Researcher: The target is an MBL fold metallo-hydrolase from an Acidobacteriota bacterium: MIVTGDIFNSTSYPLIDVRAGGSVRGEIAALNNILDKTVSWRQEGGTMIIPGHGRLSNEWEVTEYRDMMVIIRDRVQAMMSKGATLQQVLAAKVSADYDARFGSNSGPWTTAMFIEAVYTSLKE

The starting nanobody, numbered sequentially along its chain, is: EVQLVESGGGLVQAGGSLRLFCAASGFTVSDYYMAWLRQAPGKRREWVALISILGVISYADSVKDRFTISRDNAKNTVSLQMNSLKPEDTAIYFCARRIGGTFDLWGQGTQVTVSS

Predicted complex (target, then binder):
Amino acid sequence: MIVTGDIFNSTSYPLIDVRAGGSVRGEIAALNNILDKTVSWRQEGGTMIIPGHGRLSNEWEVTEYRDMMVIIRDRVQAMMSKGATLQQVLAAKVSADYDARFGSNSGPWTTAMFIEAVYTSLKE
Amino acid sequence: EVQLVESGGGLVQAGGSLRLFCAASGFTVSDYYMAWLRQAPGKRREWVALISILGVISYADSVKDRFTISRDNAKNTVSLQMNSLKPEDTAIYFCARRIGGTFDLWGQGTQVTVSS
Repeated sequence: MIVTGDIFNSTSYPLIDVRAGGSVRGEIAALNNILDKTVSWRQEGGTMIIPGHGRLSNEWEVTEYRDMMVIIRDRVQAMMSKGATLQQVLAAKVSADYDARFGSNSGPWTTAMFIEAVYTSLKE
Repeated sequence: EVQLVESGGGLVQAGGSLRLFCAASGFTVSDYYMAWLRQAPGKRREWVALISILGVISYADSVKDRFTISRDNAKNTVSLQMNSLKPEDTAIYFCARRIGGTFDLWGQGTQVTVSS
């Protein structure tokens, strides 16, 4: 059993606190480390992964989450390489295809806050 | 020494307005997520409003469109403008700093009482 805390959450974007040393690159690295430690267990249902929120998950859900993070990172990076501001990145809705599952427009960790954290961590 | 001090609480009639202030010392408010939370009698403390490092804002649904969080970087303060107040807004209001998903620094709180 692997407990992932806030690194993987089956129903929300990960909390990335740049001030506390978090980054989009660090999140992807942490997800890759989880996947490296996960035992594929087709006959017995795989290694159970306990997310910070939501139900128990398996290896392919973590793989989808990591791939989502890579895609969002690459979208934000591409806009920044052309000089986009945070406001321009937010307006482009770079995570829209994931927002129904992982996004929020209210609460203490919104989609906008998540995109801000991605943007800020890439600006370093 | 790091510190948060709230002010501006008081008694107000339903439908009225009140502005809360949070003065920070020992750190810069724009370097952190800053929040207002509240605790009504017999209830758990709940977050009310949050402002991020670059100014992205979120509100609890119960106060959305009535409350406005703002930050004055020159004065190193965070404010909460509360309009259209209801008796259910009666609570002790706290200013807090957030690091790593956790509120690690709190003020002493300021009482807001809304009379019907």

Modeller: All structures and binding effects here are computed predictions, not measurements.

Researcher: The first candidate is D31->E/Y32->L/L54->T. In CDR1, D31 and Y32 touch target R19, Y32 with a hydrogen bond. In CDR2, L54 lies against target L86 and E116. Is this predicted to bind better?

Modeller: No, predicted worse, with no reliable binding pose. Losing the tyrosine's hydrogen bond may matter, but the three effects can't be separated.

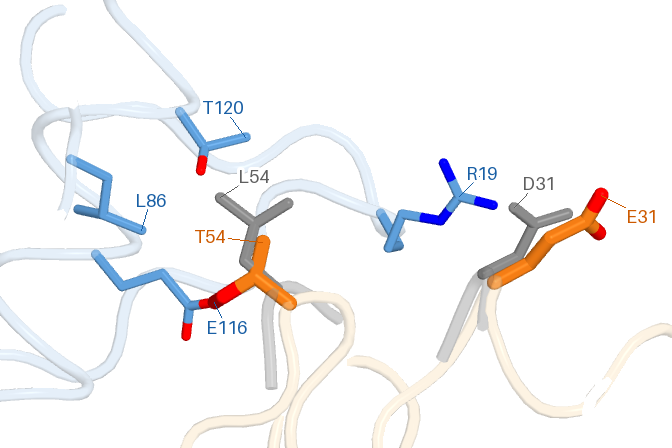
L54->T and D31->E near target R19, L86 and E116, with old side chains gray, new ones orange and target residues blue. Dashes in these pictures mark polar contacts in a single prediction; the text goes by what most predictions agree on, which may be fewer bonds.

Researcher: In CDR2, I57 only grazes target M113. Is I57->F enhancing, neutral or detrimental?

Modeller: Predicted detrimental, and the placement becomes uncertain. So slight a contact doesn't explain that.

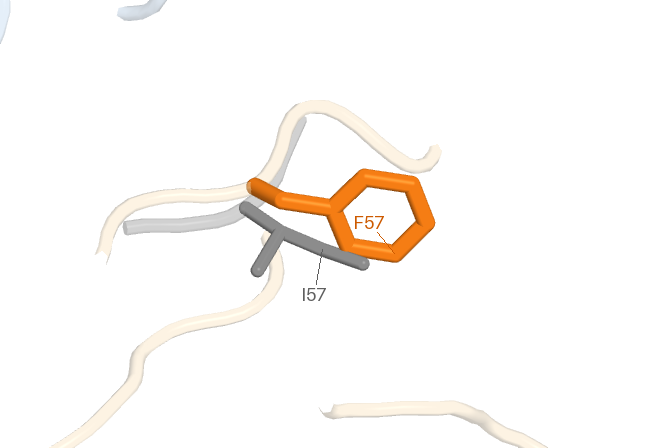
I57->F, with no target residue close enough to draw.

Researcher: L50, also in CDR2, rests on target P108 and M113. What is expected of L50->D?

Modeller: Decline. No dependable pose emerges, probably because burying a charge against these nonpolar residues is costly.

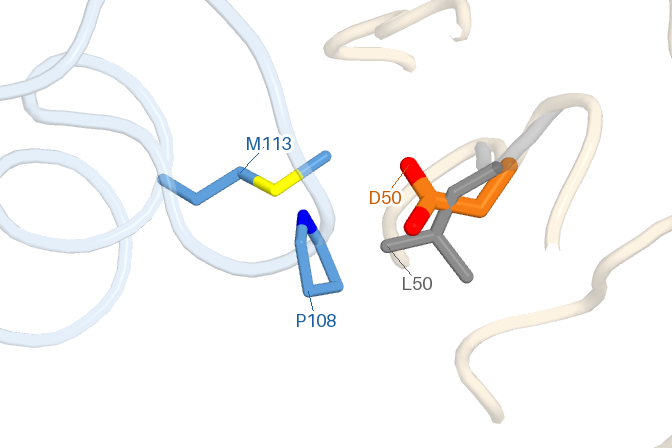
L50->D, laid onto the earlier pose, beside target P108 and M113.

Researcher: The backbone of G100 in CDR3 hydrogen-bonds to target D17. How would binding shift with G100->Y?

Modeller: It is predicted to weaken, with no settled pose. Glycine may allow a close approach or backbone shape that tyrosine cannot.

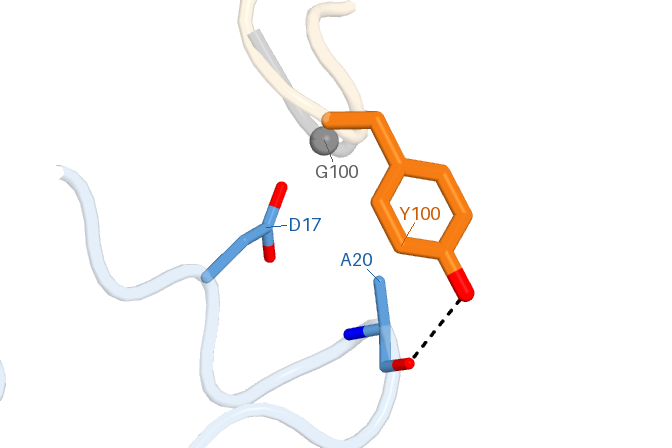
G100->Y near target D17 and A20.

Researcher: L54 contacts target L86 and E116, with a backbone hydrogen bond to the latter. Should L54->V alone keep, gain or lose binding?

Modeller: It is expected to lose binding, and its pose is uncertain. Valine, like threonine earlier, is shorter and may not reach target L86. The starting design remains the baseline.

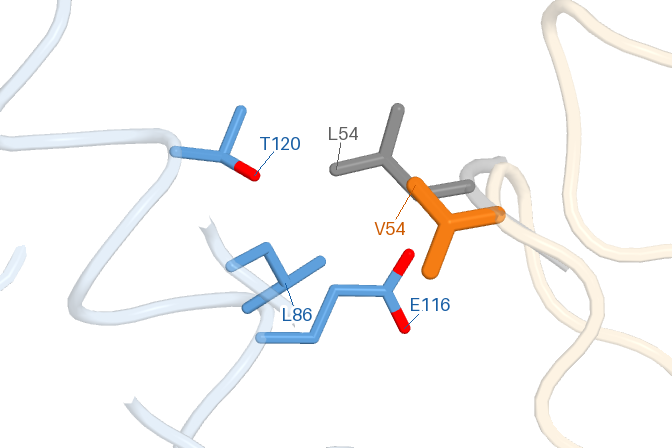
L54->V near target L86, E116 and T120.

Researcher: Back at L50, against target P108 and M113, is L50->I predicted to bind better?

Modeller: Yes, predicted better, and it becomes the baseline. Isoleucine keeps the site nonpolar, but touches both residues more lightly, so contacts don't explain the gain.

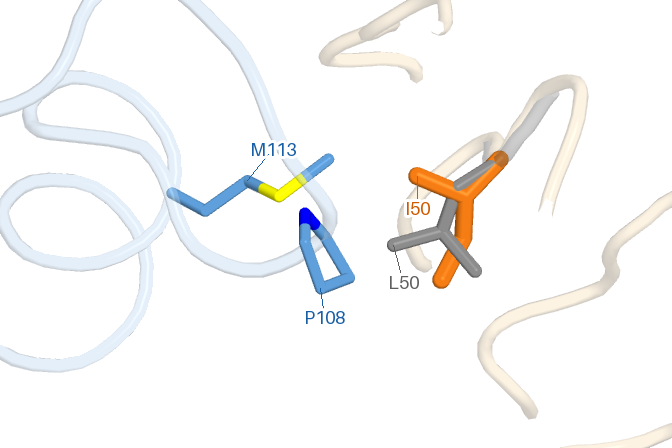
L50->I beside target P108 and M113.

Researcher: Next is V56->I/G101->R/F103->Y. V56 in CDR2 sits on target A112, M113 and E116. In CDR3, G101 brushes target L15 and D17, while F103 has no lasting contact. How would you classify the effect?

Modeller: Enhancing, by prediction, so all three join the baseline. I56 keeps the same partners, R101 lies against target D6 and L15 with a salt bridge to D6, and Y103 makes no steady contact. Binder D31 loses its packing against target R19. Fuller packing or the charge pair could help, but neither is isolated here.

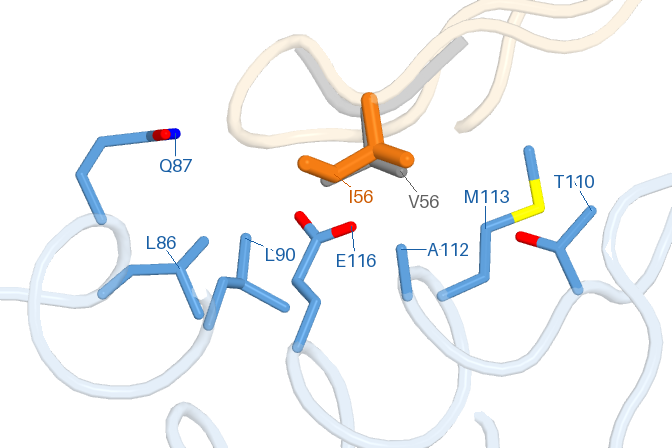
V56->I among target residues including A112, M113 and E116.

Researcher: I56 now covers target A112, M113 and E116. What is your prediction for I56->H?

Modeller: Decline, and a large one, with no trustworthy pose. A polar ring probably fits this helix surface less well than a branched aliphatic side chain.

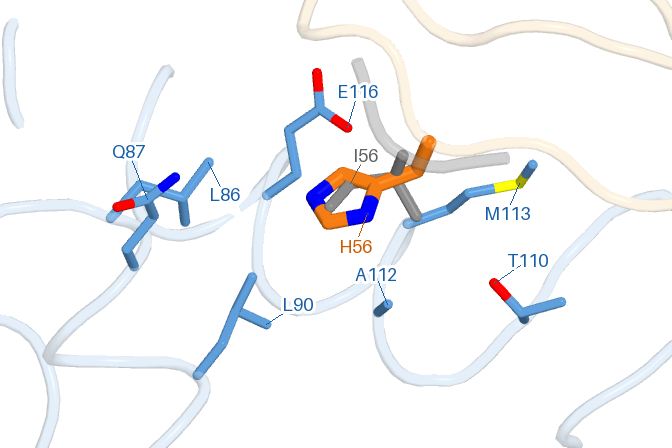
I56->H near target A112, M113 and E116.

Researcher: Take I56->Y/S58->D/Y59->E, all in CDR2. I56 holds that same patch, S58 hydrogen-bonds to the backbone of target G107, and Y59 skims G107. How would binding shift?

Modeller: It is predicted to weaken greatly, leaving no clear pose. Bulk at 56 or two new negative charges could be responsible.

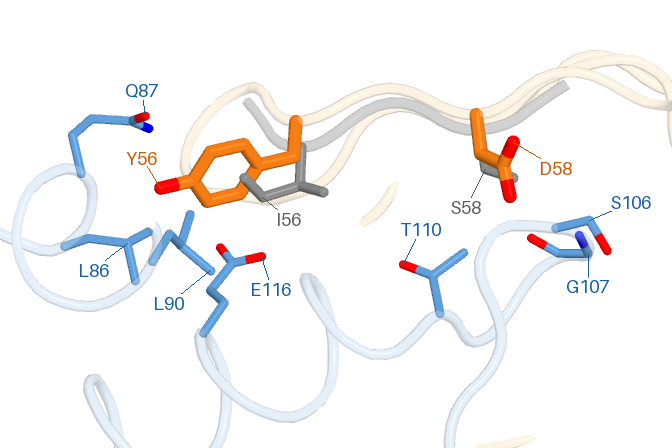
I56->Y and S58->D, laid onto the earlier pose, near target L90, G107 and E116.

Researcher: R101 touches target L15 and forms the salt bridge with D6. Would R101->N keep, gain or lose binding?

Modeller: It is predicted to keep it about level, and the baseline retains arginine. Asparagine only brushes both residues, so the salt bridge seems dispensable and may not explain the earlier triple's gain.

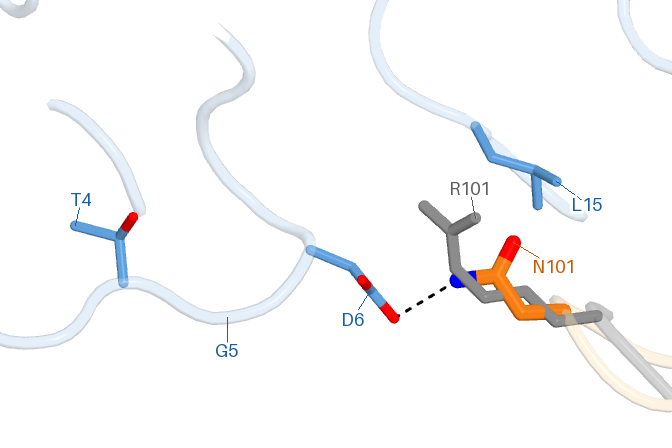
R101->N near target D6 and L15.

Researcher: I53 in CDR2 leans on target R19. Is I53->P predicted to be the better binder?

Modeller: Yes, predicted better, and it carries forward. Proline leaves R19 and just reaches target E116. Those contacts don't account for the gain, though proline might stiffen the loop in a useful shape.

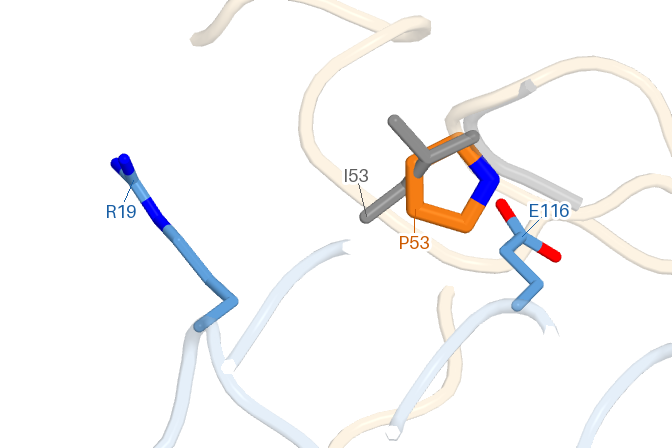
I53->P with target R19 and E116.

Researcher: I99 in CDR3 has only faint contact with target D17 and A20. Which class does I99->L fall into?

Modeller: Predicted enhancing, and it enters the baseline. Leucine settles against target R19 and A20. Branching farther from the backbone probably suits that helical patch.

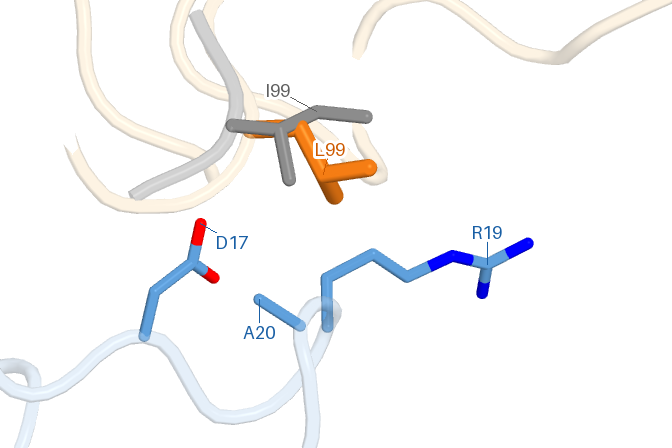
I99->L near target D17, R19 and A20.

Researcher: Y33 in CDR1 contacts target D17, W109 and M113. What is the computed consequence of Y33->V?

Modeller: Decline, a steep one. Valine retains only M113, and binder D31 loses a salt bridge it has in the baseline with target R19. The large ring apparently spans a gap that valine cannot.

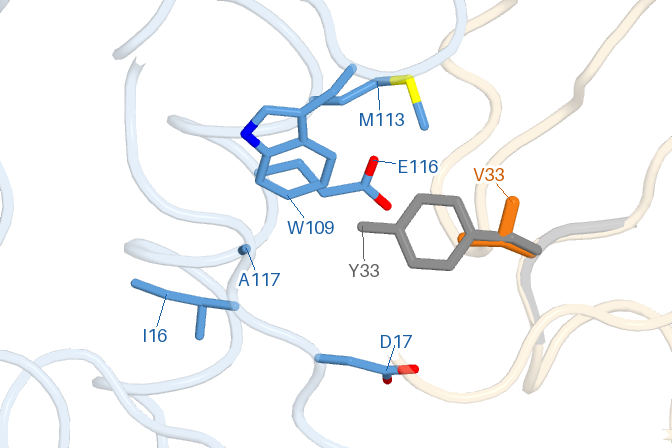
Y33->V near target D17, W109 and M113.

Researcher: Consider S52->N/I56->Y/R98->N. S52 in CDR2 hydrogen-bonds to target E116, I56 sits on target A112, M113 and E116, and R98 in CDR3 hydrogen-bonds to the backbone of target P108. How would binding shift?

Modeller: It is expected to weaken sharply, with no convincing pose. Both hydrogen bonds are at risk and position 56 again carries a ring, but no single cause can be assigned.

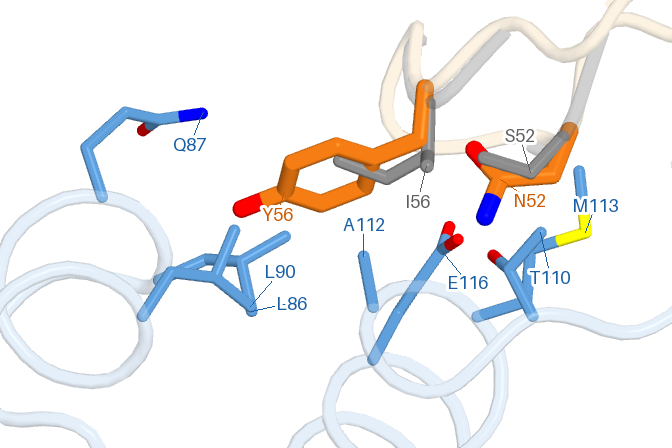
I56->Y and S52->N, laid onto the earlier pose, near target A112, M113 and E116.

Researcher: I50 now rests on target M113. Should I50->Q keep, gain or lose binding?

Modeller: It is predicted to lose a great deal. Glutamine keeps M113 and adds a hydrogen bond to the backbone of target P108, while binder D31 stops packing against target R19. As with aspartate, burying a polar group here probably costs more than it returns.

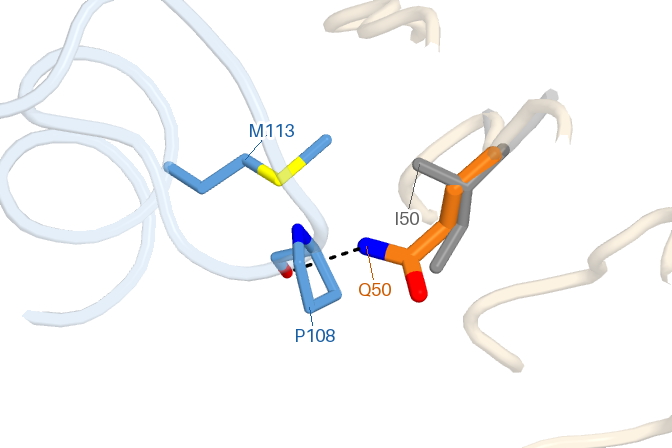
I50->Q beside target P108 and M113.

Researcher: S58 hydrogen-bonds to the backbone of target G107. Is S58->H predicted to bind better?

Modeller: No, predicted far worse, without a reliable pose. Serine probably fits close to that loop, where a larger side chain would crowd it.

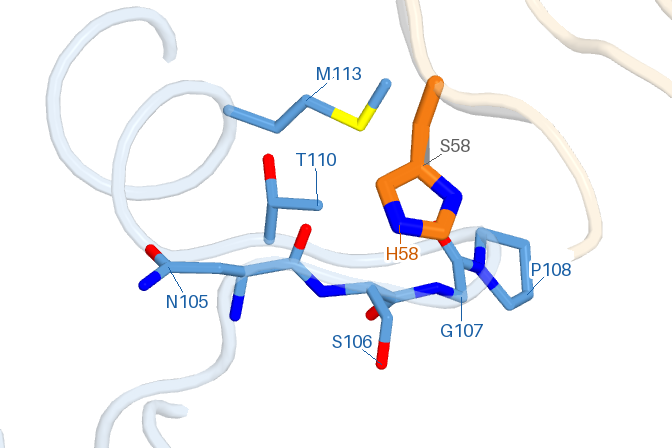
S58->H, laid onto the earlier pose, near target S106, G107 and P108.

Researcher: Which design is best overall?

Modeller: The one carrying L50->I/I53->P/V56->I/I99->L/G101->R/F103->Y. It is predicted to bind far better than the start, with a confidently modelled interface. Its sequence is: EVQLVESGGGLVQAGGSLRLFCAASGFTVSDYYMAWLRQAPGKRREWVAIISPLGIISYADSVKDRFTISRDNAKNTVSLQMNSLKPEDTAIYFCARRLGRTYDLWGQGTQVTVSS

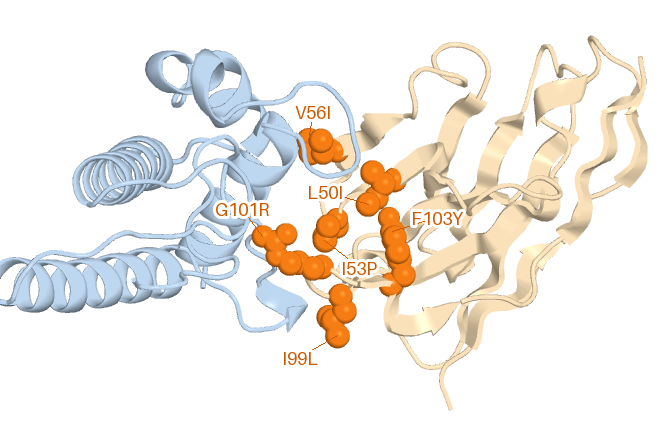
The final complex, target pale blue and binder pale orange, with side chains that differ from the start as orange spheres.

Researcher: What does this target want from a binder?

Modeller: The predictions favor nonpolar packing around target M113 and its helix: isoleucine at binder 50, a branched aliphatic residue such as isoleucine at 56, and tyrosine at 33, which also reaches target W109. They favor leucine at 54 against target L86, leucine at 99 against target R19 and A20, and proline at 53.

Around that core, they favor keeping S58 by target G107 and G100 by target D17. Binder D31 and Y32 meet target R19, S52 meets E116, R98 meets P108, and framework W47 lies on G107 and P108, though none of these is tested alone. Position 101 accepts arginine or asparagine.

The predictions argue against polar or charged side chains at 50, rings at 56, phenylalanine at 57, added bulk at 58 or 100, and shorter side chains at 33 or 54.